The starting design is a helical minibinder of 90 residues, resting against a largely helical face of outer membrane porin F from Candidatus Venteria ishoeyi. The target sequence may represent a single domain of that protein.

Target: MKLDELANVFTKYPENIITLEGHTDSDGSDAYNQKLSEQRAAAIERYLRHKNLNIARLTSVGYGESHPIASNATASGKAQNRRVEIKISVDPKRVPQTGVPQGTPYN

Starting design: EREREREREREIDELADRLDPDKFVEFDIAADRVAKAMEEGKEVDFSEYFEGFSKEEVIEYLEVYLYYLELDSDDDEYIKLLKEVLRKLQ

Predicted starting complex, target first:
């Protein structure tokens, strides 16, 4: 999905959360890649908030090299792993309770 | 000075308004590759890493990208490397 089109989705479906997930290949240390993926995803989030996407529904996270989708043993696989994924989910706080009160109905 | 900060914010906002969000994500990926190559001590041909961007576009995307990185981050190694890229292009 193109990022420009996400603005229309936010307007029509305000209950959804869009998460930007940063990923790296396995080059470099795990700690370095974790921090790097987090700050990269946050920069994209900041830019998209400027473009007037629904800020309350946009967040970011970095996974460093921990979630590969291809082999890190090949240049092609590493290129696939260097990515930003866009995940759409429903805000848990907006899901109606289905007969279970928040807290301890069985506690 | 506060006036210079406000002028810089306006300049960044105007640049950001003109940039393409999909290319901004592409730029992020390319910037990561360049920084890793520089960390490895490789000679970096920026045109090779920023295919699809003119030199002027690289400068514009990089200025906006660095501005947003610096809002939440210390002047860390990644930011320092990218500032060096910007300096070499100007």
């Amino acid at each position: 999905m193109k990022l420009d089109e996400l603005a229309n989705v936010f307007t029509k479906y305000p209950e959804n959360i869009i998460t930007l997930e940063g990923h790296t290949d396995s080059d470099g240390s795990d700690a370095y890649n974790q921090k790097l993926s987090e700050q990269r995803a946050a920069a994209i989030e900041r830019y998209l908030r400027h473009k007037n996407l629904n800020i309350a529904r946009l967040t970011s996270v970095g996974y460093g090299e921990s979630h590969p989708i291809a082999s890190n043993a090949t240049a092609s696989g590493k290129a696939q792993n260097r990515r930003v994924e866009i995940k759409i989910s429903v805000d848990p706080k907006r899901v109606p309770q289905t007969g279970v009160p928040q807290g301890t109905p069985y506690n | 000075e506060r006036e210079r900060e406000r002028e810089r914010e306006r300049e960044i906002d105007e640049l950001a308004d003109r940039l393409d969000p999909d290319k901004f994500v592409e730029f992020d990926i390319a910037a990561d590759r360049v920084a890793k190559a520089m960390e490895e001590g490789k000679e970096v041909d920026f045109s090779e890493y920023f295919e699809g961007f003119s030199k002027e576009e690289v400068i514009e995307y990089l200025e906006v990208y660095l501005y947003y990185l610096e809002l939440d981050s210390d002047d860390d190694e990644y930011i320092k490397l990218l500032k060096e890229v910007l300096r070499k292009l100007q």

All structures and binding effects described here are computational estimates, which only experiment could confirm.

The binder's first helix ends beside target H50 and K51. Along its second helix, P21, F24 and V25 meet a hydrophobic patch formed by target L3, I44 and Y47, while D28 and D32 form salt bridges with target R40. The third helix lies over target A43 and R46, and Y78, in the fourth, packs against target L36 and R40. Each round makes two substitutions in the best design so far, the parent sequence, and is judged against it.

Round 1 introduces F24L and D28R, and the variant ranks far lower. It has no reliable pose, so only the old contacts can guide interpretation. Leucine offers target I44 and Y47 less surface than the F24 ring, and arginine puts a positive charge where D28 pairs with target R40. Either could be responsible.

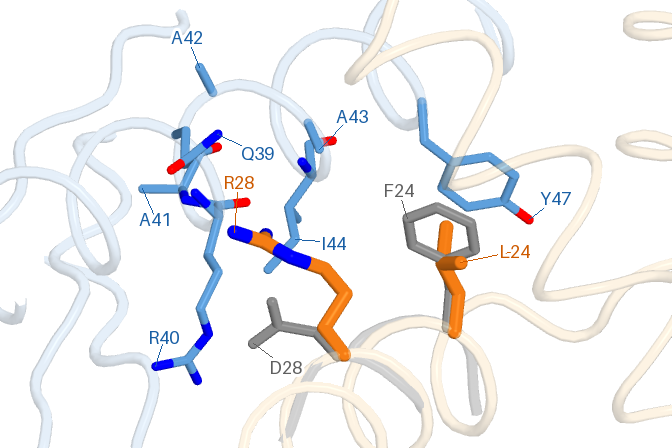
F24L and D28R near target R40, I44 and Y47, with the variant overlaid on the earlier pose, old side chains gray, new ones orange and target residues blue. In every panel, a dashed line is a polar contact in that particular model; the discussion ignores those that don't recur across predictions.

D13S and K36Y, in round 2, leave the rank essentially unchanged. Serine keeps the backbone hydrogen bond to target H50 but not the packing. Y36 trades a faint contact with target D25 and D27 for a hydrogen bond to target K78 and packing on R82, with no net benefit from the pair.

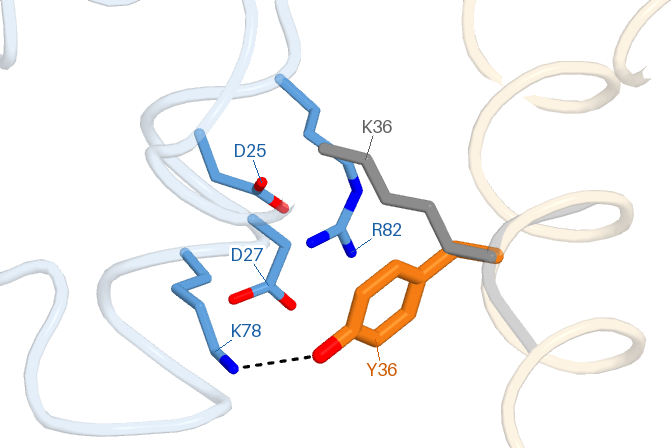
K36Y among target D25, D27, K78 and R82, with the old binder overlaid on the new pose.

Round 3 combines D28A with R33E, and predicted binding stays about level. A28 gives up the salt bridge to target R40 but packs on R40 and I44, while E33 forms a new salt bridge with target R82. One ion pair may compensate for the other. The starting design remains the parent.

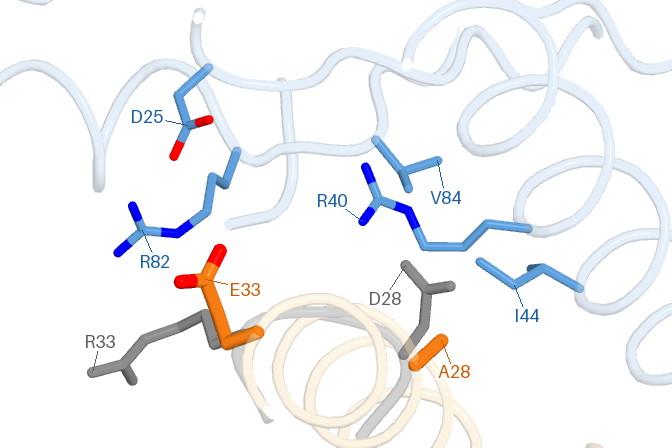
D28A and R33E beside target R40, I44 and R82.

With D17F and P21F, the round 4 variant is expected to be a stronger binder. F17, in the first helix, keeps a backbone hydrogen bond to target K51 and loses the bond to H50. Where P21 touches target L3, Y47 and K51, F21 reaches L3, I44, Y47, L48 and I86. Fuller coverage of this hydrophobic patch is the likeliest explanation, although neither substitution is tested alone. Both pass into the new parent sequence.

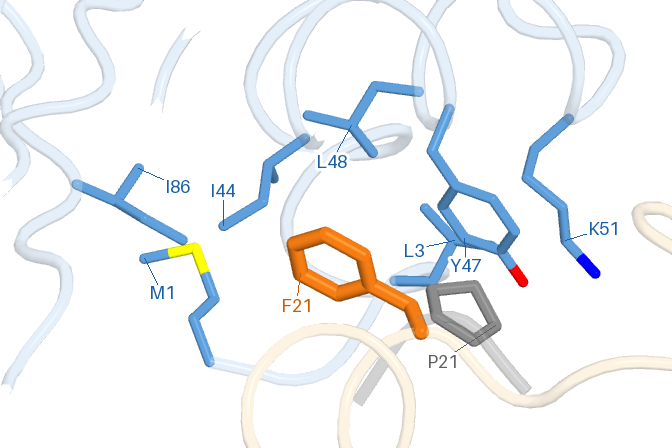
P21F among target L3, I44, Y47, L48 and I86.

In round 5, Y68L and Y78L are predicted to impair binding severely. L68 keeps contact with target Y47 and H50 but leaves A43 and R46. L78 makes no stable contact, whereas the tyrosine covers target L36 and R40. The salt bridge from binder D28 and the backbone hydrogen bonds from binder L19 also disappear, suggesting a wider disturbance.

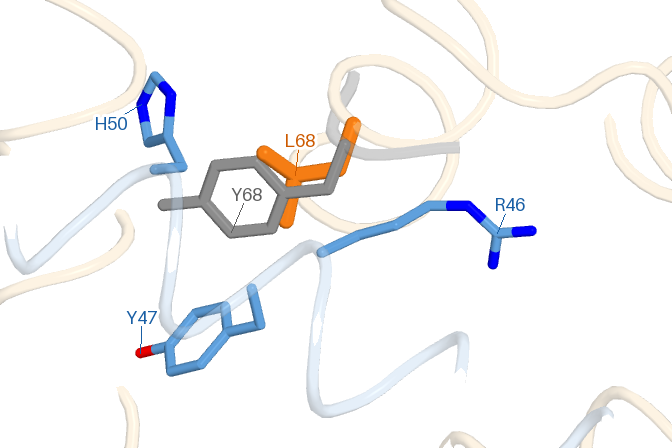
Y68L near target R46, Y47 and H50, with the old binder overlaid on the new pose.

Round 6 pairs E9S with Y78Q and ranks much lower, with no dependable pose. Binder E9 only grazes target H50, so suspicion falls on the loss of the Y78 ring, whose flat face suits target L36 and the long side chain of R40.

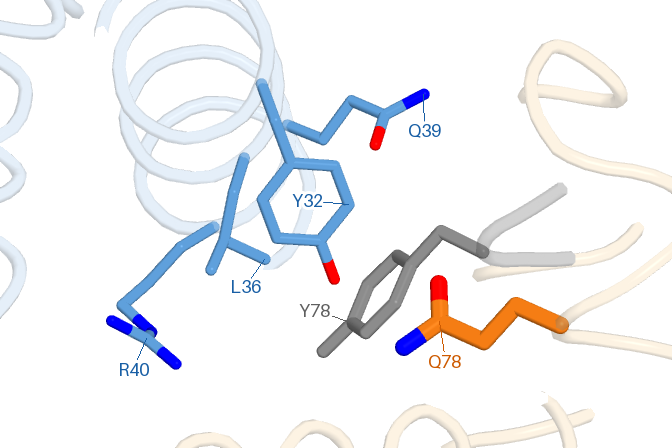
Y78Q beside target L36, Q39 and R40.

F17Y and Y68L together make little difference to the rank in round 7. Y17 only brushes target K51. L68 now packs on target A43, R46 and Y47 and makes a backbone hydrogen bond to R46. Since leucine can serve here, Y78L becomes the more probable cause of the round 5 result.

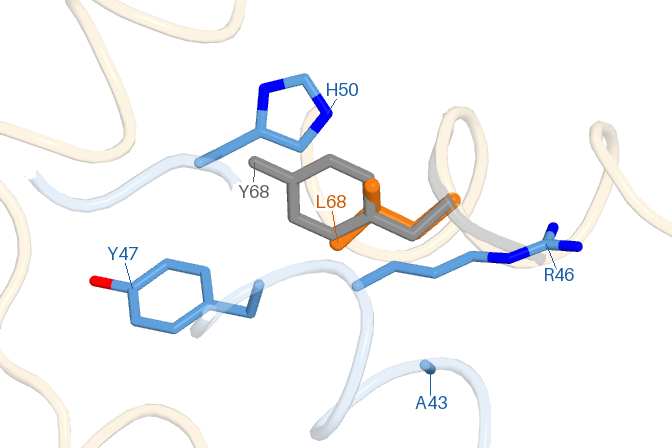
Y68L against target A43, R46, Y47 and H50.

The round 8 variant, carrying K36N and S73F, is expected to be a weaker binder. In the current parent, K36 forms a salt bridge with target D25, hydrogen bonds to N33 and the D27 backbone, and packs on D27 and Y32. Shorter and neutral, asparagine scarcely reaches this acidic loop. F73, in a binder loop, gains packing on target Q39 and A42, but apparently too little to compensate.

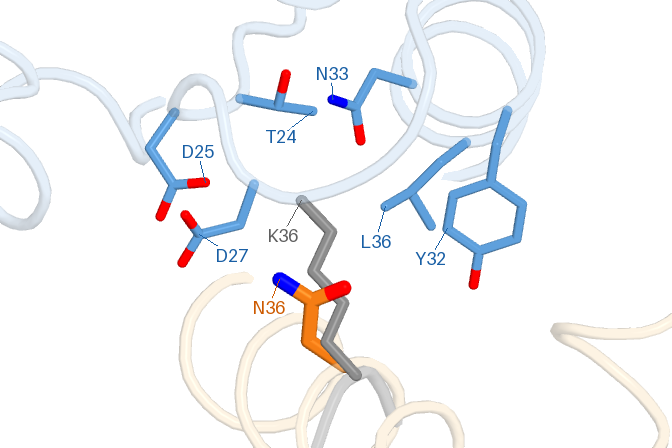
K36N near target D25, D27, Y32 and N33.

Round 9 tests F17Y with F24D, which are predicted to impair binding greatly, and no pose can be trusted. F17Y is tolerated in round 7, which points to F24D. Aspartate would remove the ring and place a charge against target I44 and Y47, where shedding its water is costly.

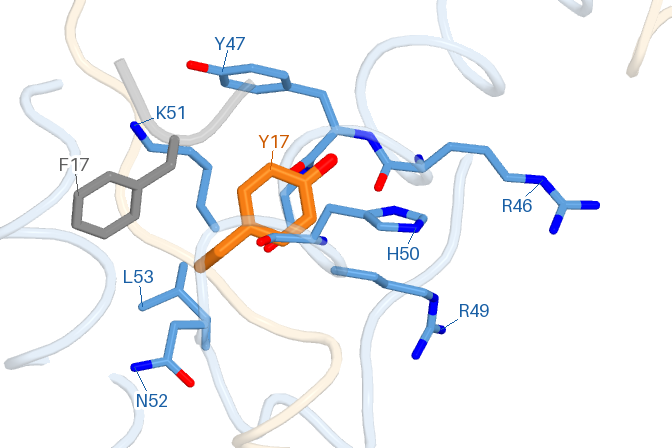
F17Y near target H50 and K51, with the variant overlaid on the earlier pose.

D22E and L69Y rank lower in round 10, despite new contacts. E22 packs on target M1 and K2, which D22 hardly reaches, and bonds to the K2 backbone. Y69 retains the leucine's packing on target Q39 and A43, adding R40 and a hydrogen bond to Q39. However, binder Y65 leaves target A43 and binder D76 loses its salt bridge to target K35, so the bulkier residue may displace its neighbours.

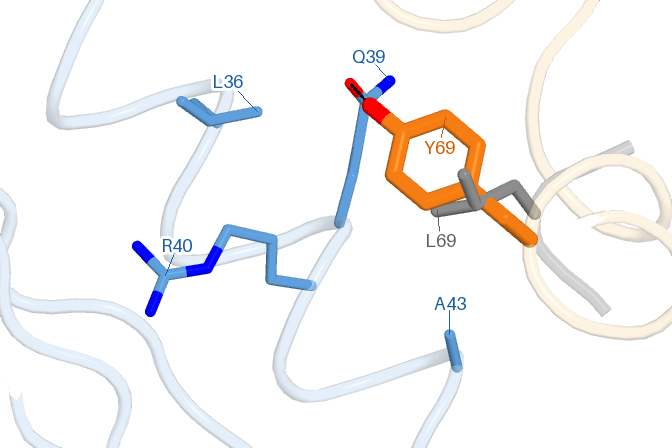
L69Y among target L36, Q39, R40 and A43.

Round 11 applies D28A and R33E to the current parent, and the pair is now predicted to impair binding. A28 loses both the salt bridge to target R40 and the packing on I44. E33 replaces a like-charge approach to target R82 with a salt bridge, but lies near the negative target D25. Binder Y78 also loses contact with target R40. The contrast with round 3 shows that an exchange can depend on its background.

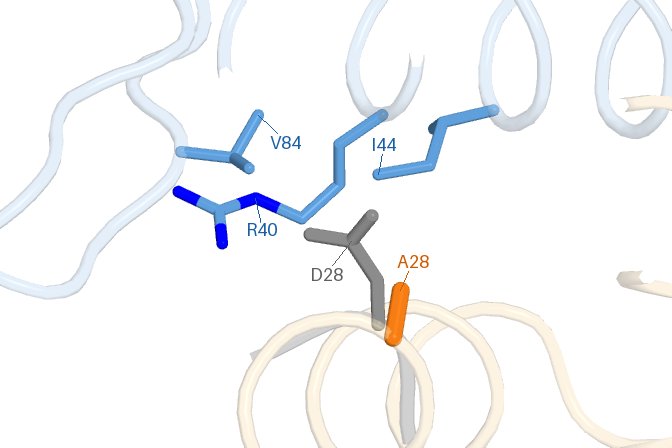
D28A beside target R40, I44 and V84.

With R33E and Y78T, round 12 gives what is expected to be a much weaker binder. E33 bridges to target R40 in this pose, though it is again near D25. The small T78 leaves target L36 and R40 and merely skims Q39, while binder L69 loses its packing. The drop exceeds that of round 11, which shares R33E, again implicating the missing tyrosine.

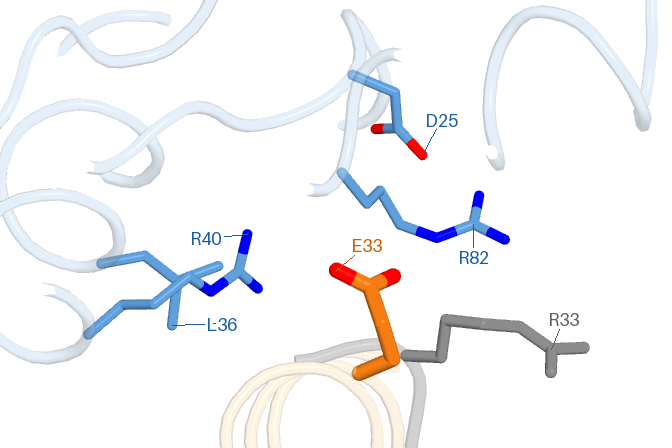
R33E among target D25, R40 and R82.

V25Y and E39R, both in the second helix, are predicted to improve binding in round 13. Y25 preserves the valine's packing on target I44 and V84 and adds a hydrogen bond to the V84 backbone, as suits a ring with a polar tip beside a strand. R39 packs on target Y32, which E39 hardly contacts. Either or both may account for the gain, and this variant becomes the parent sequence.

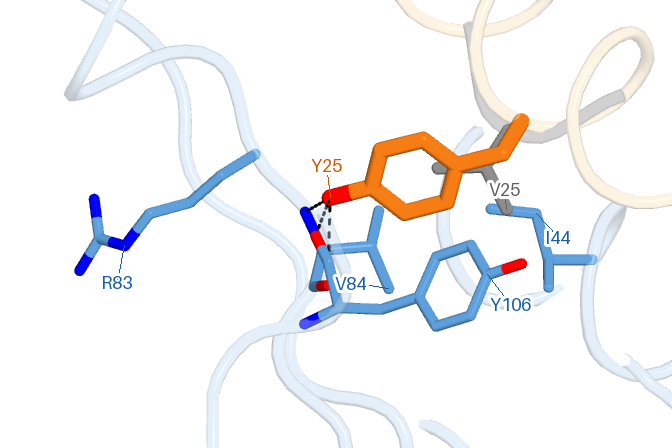
V25Y beside target I44, R83 and V84.

Round 14, with F24Q and R39K, ranks far below the new parent and yields no credible pose. Lysine keeps the charge at binder position 39, though it may pack differently on target Y32. Glutamine is the more drastic change, bringing a polar amide to target I44 and Y47, and is the likelier cause.

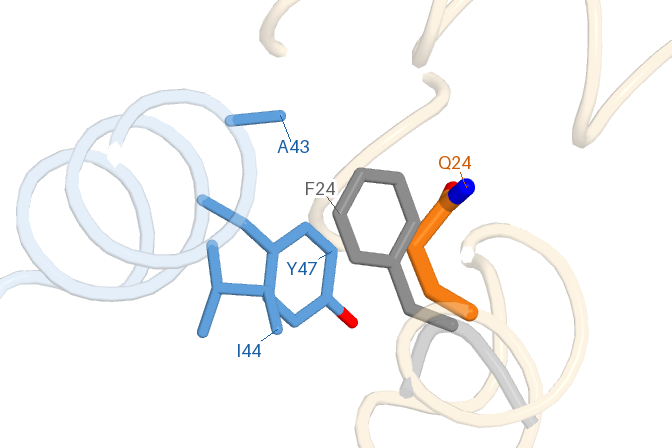
F24Q near target A43, I44 and Y47, with the variant overlaid on the earlier pose.

D13S and F21Y have no appreciable effect on predicted binding in round 15. S13 hydrogen bonds to and packs on target H50, which D13 now scarcely meets. Y21 loses target I44 but keeps L3, Y47 and L48 and adds a backbone hydrogen bond to Y47. Either ring appears acceptable, and the parent is retained.

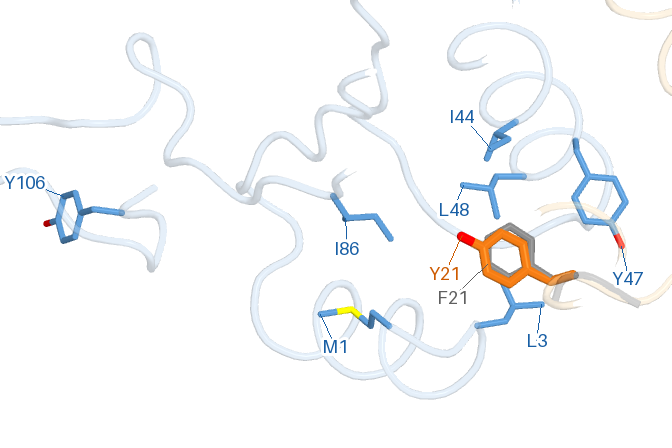
F21Y among target L3, I44, Y47 and L48.

In round 16, F24I and D28Y rank much lower, without a reliable pose. Isoleucine is hydrophobic but lacks the flat face that F24 presents to target I44 and Y47. Tyrosine removes the charge paired with target R40 and adds bulk. Their effects cannot be separated.

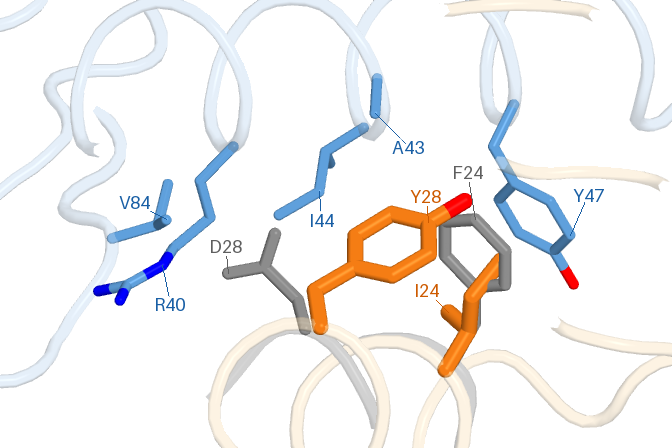
F24I and D28Y near target R40, I44 and Y47.

L19D and A35I are predicted to impair binding sharply in round 17, leaving the pose uncertain. In the parent, the loop residue L19 packs on target Y47 and makes backbone hydrogen bonds to Y47 and K51. Aspartate could spoil that packing and unsettle the loop, although isoleucine might also crowd a site where binder A35 lightly touches target Y32.

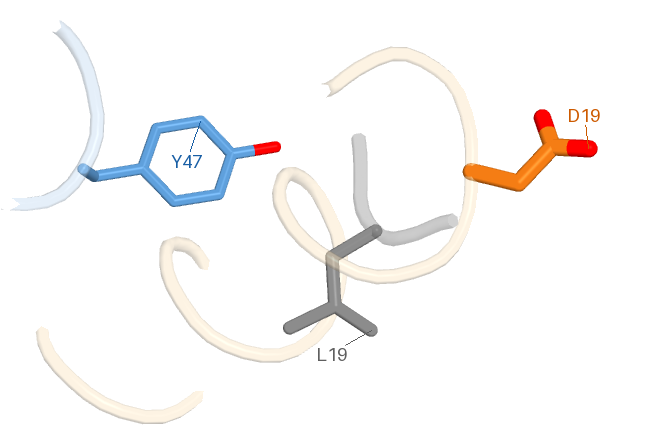
L19D beside target Y47, with the variant overlaid on the earlier pose.

Round 18 combines L19W with D28Y, and a far weaker binder is expected, again with no trustworthy pose. Tryptophan may be too large for the leucine's place against target Y47. However, D28Y sacrifices the salt bridge to target R40 and also features in round 16, so it could suffice alone.

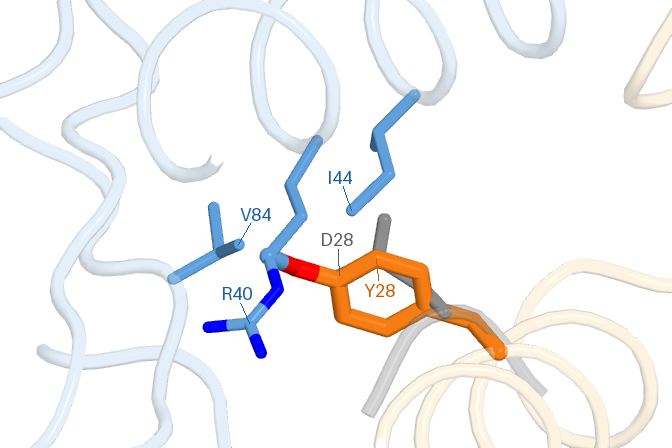
D28Y near target R40, I44 and V84.

D32K and K36H rank far lower in round 19, and the binder cannot be placed with confidence. Lysine would turn the attraction between binder D32 and target R40 into repulsion. Histidine, short and mostly neutral, is unlikely to reproduce the bonds from K36 to target D25, D27 and N33.

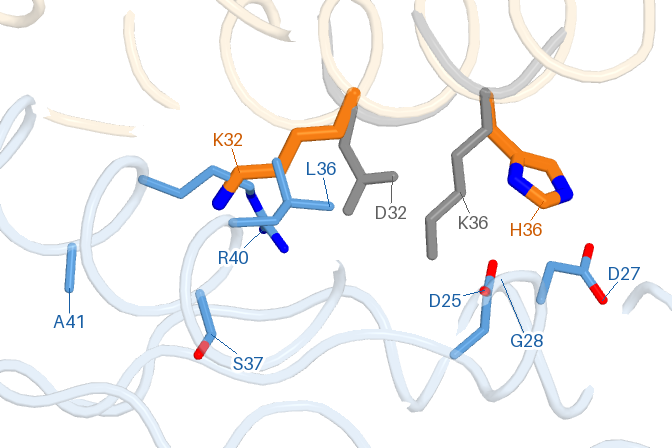
D32K and K36H near target D25, D27 and R40, with the variant overlaid on the earlier pose.

The best design overall comes from round 13 and carries D17F, P21F, V25Y and E39R. It ranks far higher than the starting design, and its interface is predicted with confidence.

Final design: EREREREREREIDELAFRLDFDKFYEFDIAADRVAKAMREGKEVDFSEYFEGFSKEEVIEYLEVYLYYLELDSDDDEYIKLLKEVLRKLQ

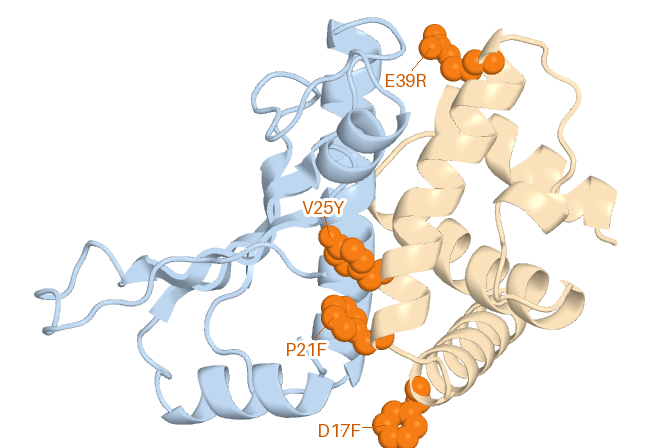
The final complex, with the target pale blue, the binder pale orange and side chains that differ from the start as orange spheres.

The predictions favor aromatic coverage of the target's hydrophobic patch around L3, I44, Y47 and L48. On the binder, this means phenylalanine or tyrosine at 21, phenylalanine at 24 and leucine at 19, with tyrosine at 25 reaching the target V84 backbone. They also favor binder Y78 over target L36 and R40, while position 68 appears to accept leucine as well as tyrosine. Charges should complement the target, with aspartates at 28 and 32 facing its R40, lysine at 36 facing its acidic D25 and D27 loop, and arginine at 39 resting on its Y32.

The changes to avoid are non-aromatic residues at binder positions 24 and 78, a charged or very large residue at 19, a positive charge facing target R40 and, less certainly, extra bulk at 69. Because the substitutions come in pairs, these preferences are inferences, best supported at 24 and 78, where every variant that replaces the ring ranks far lower.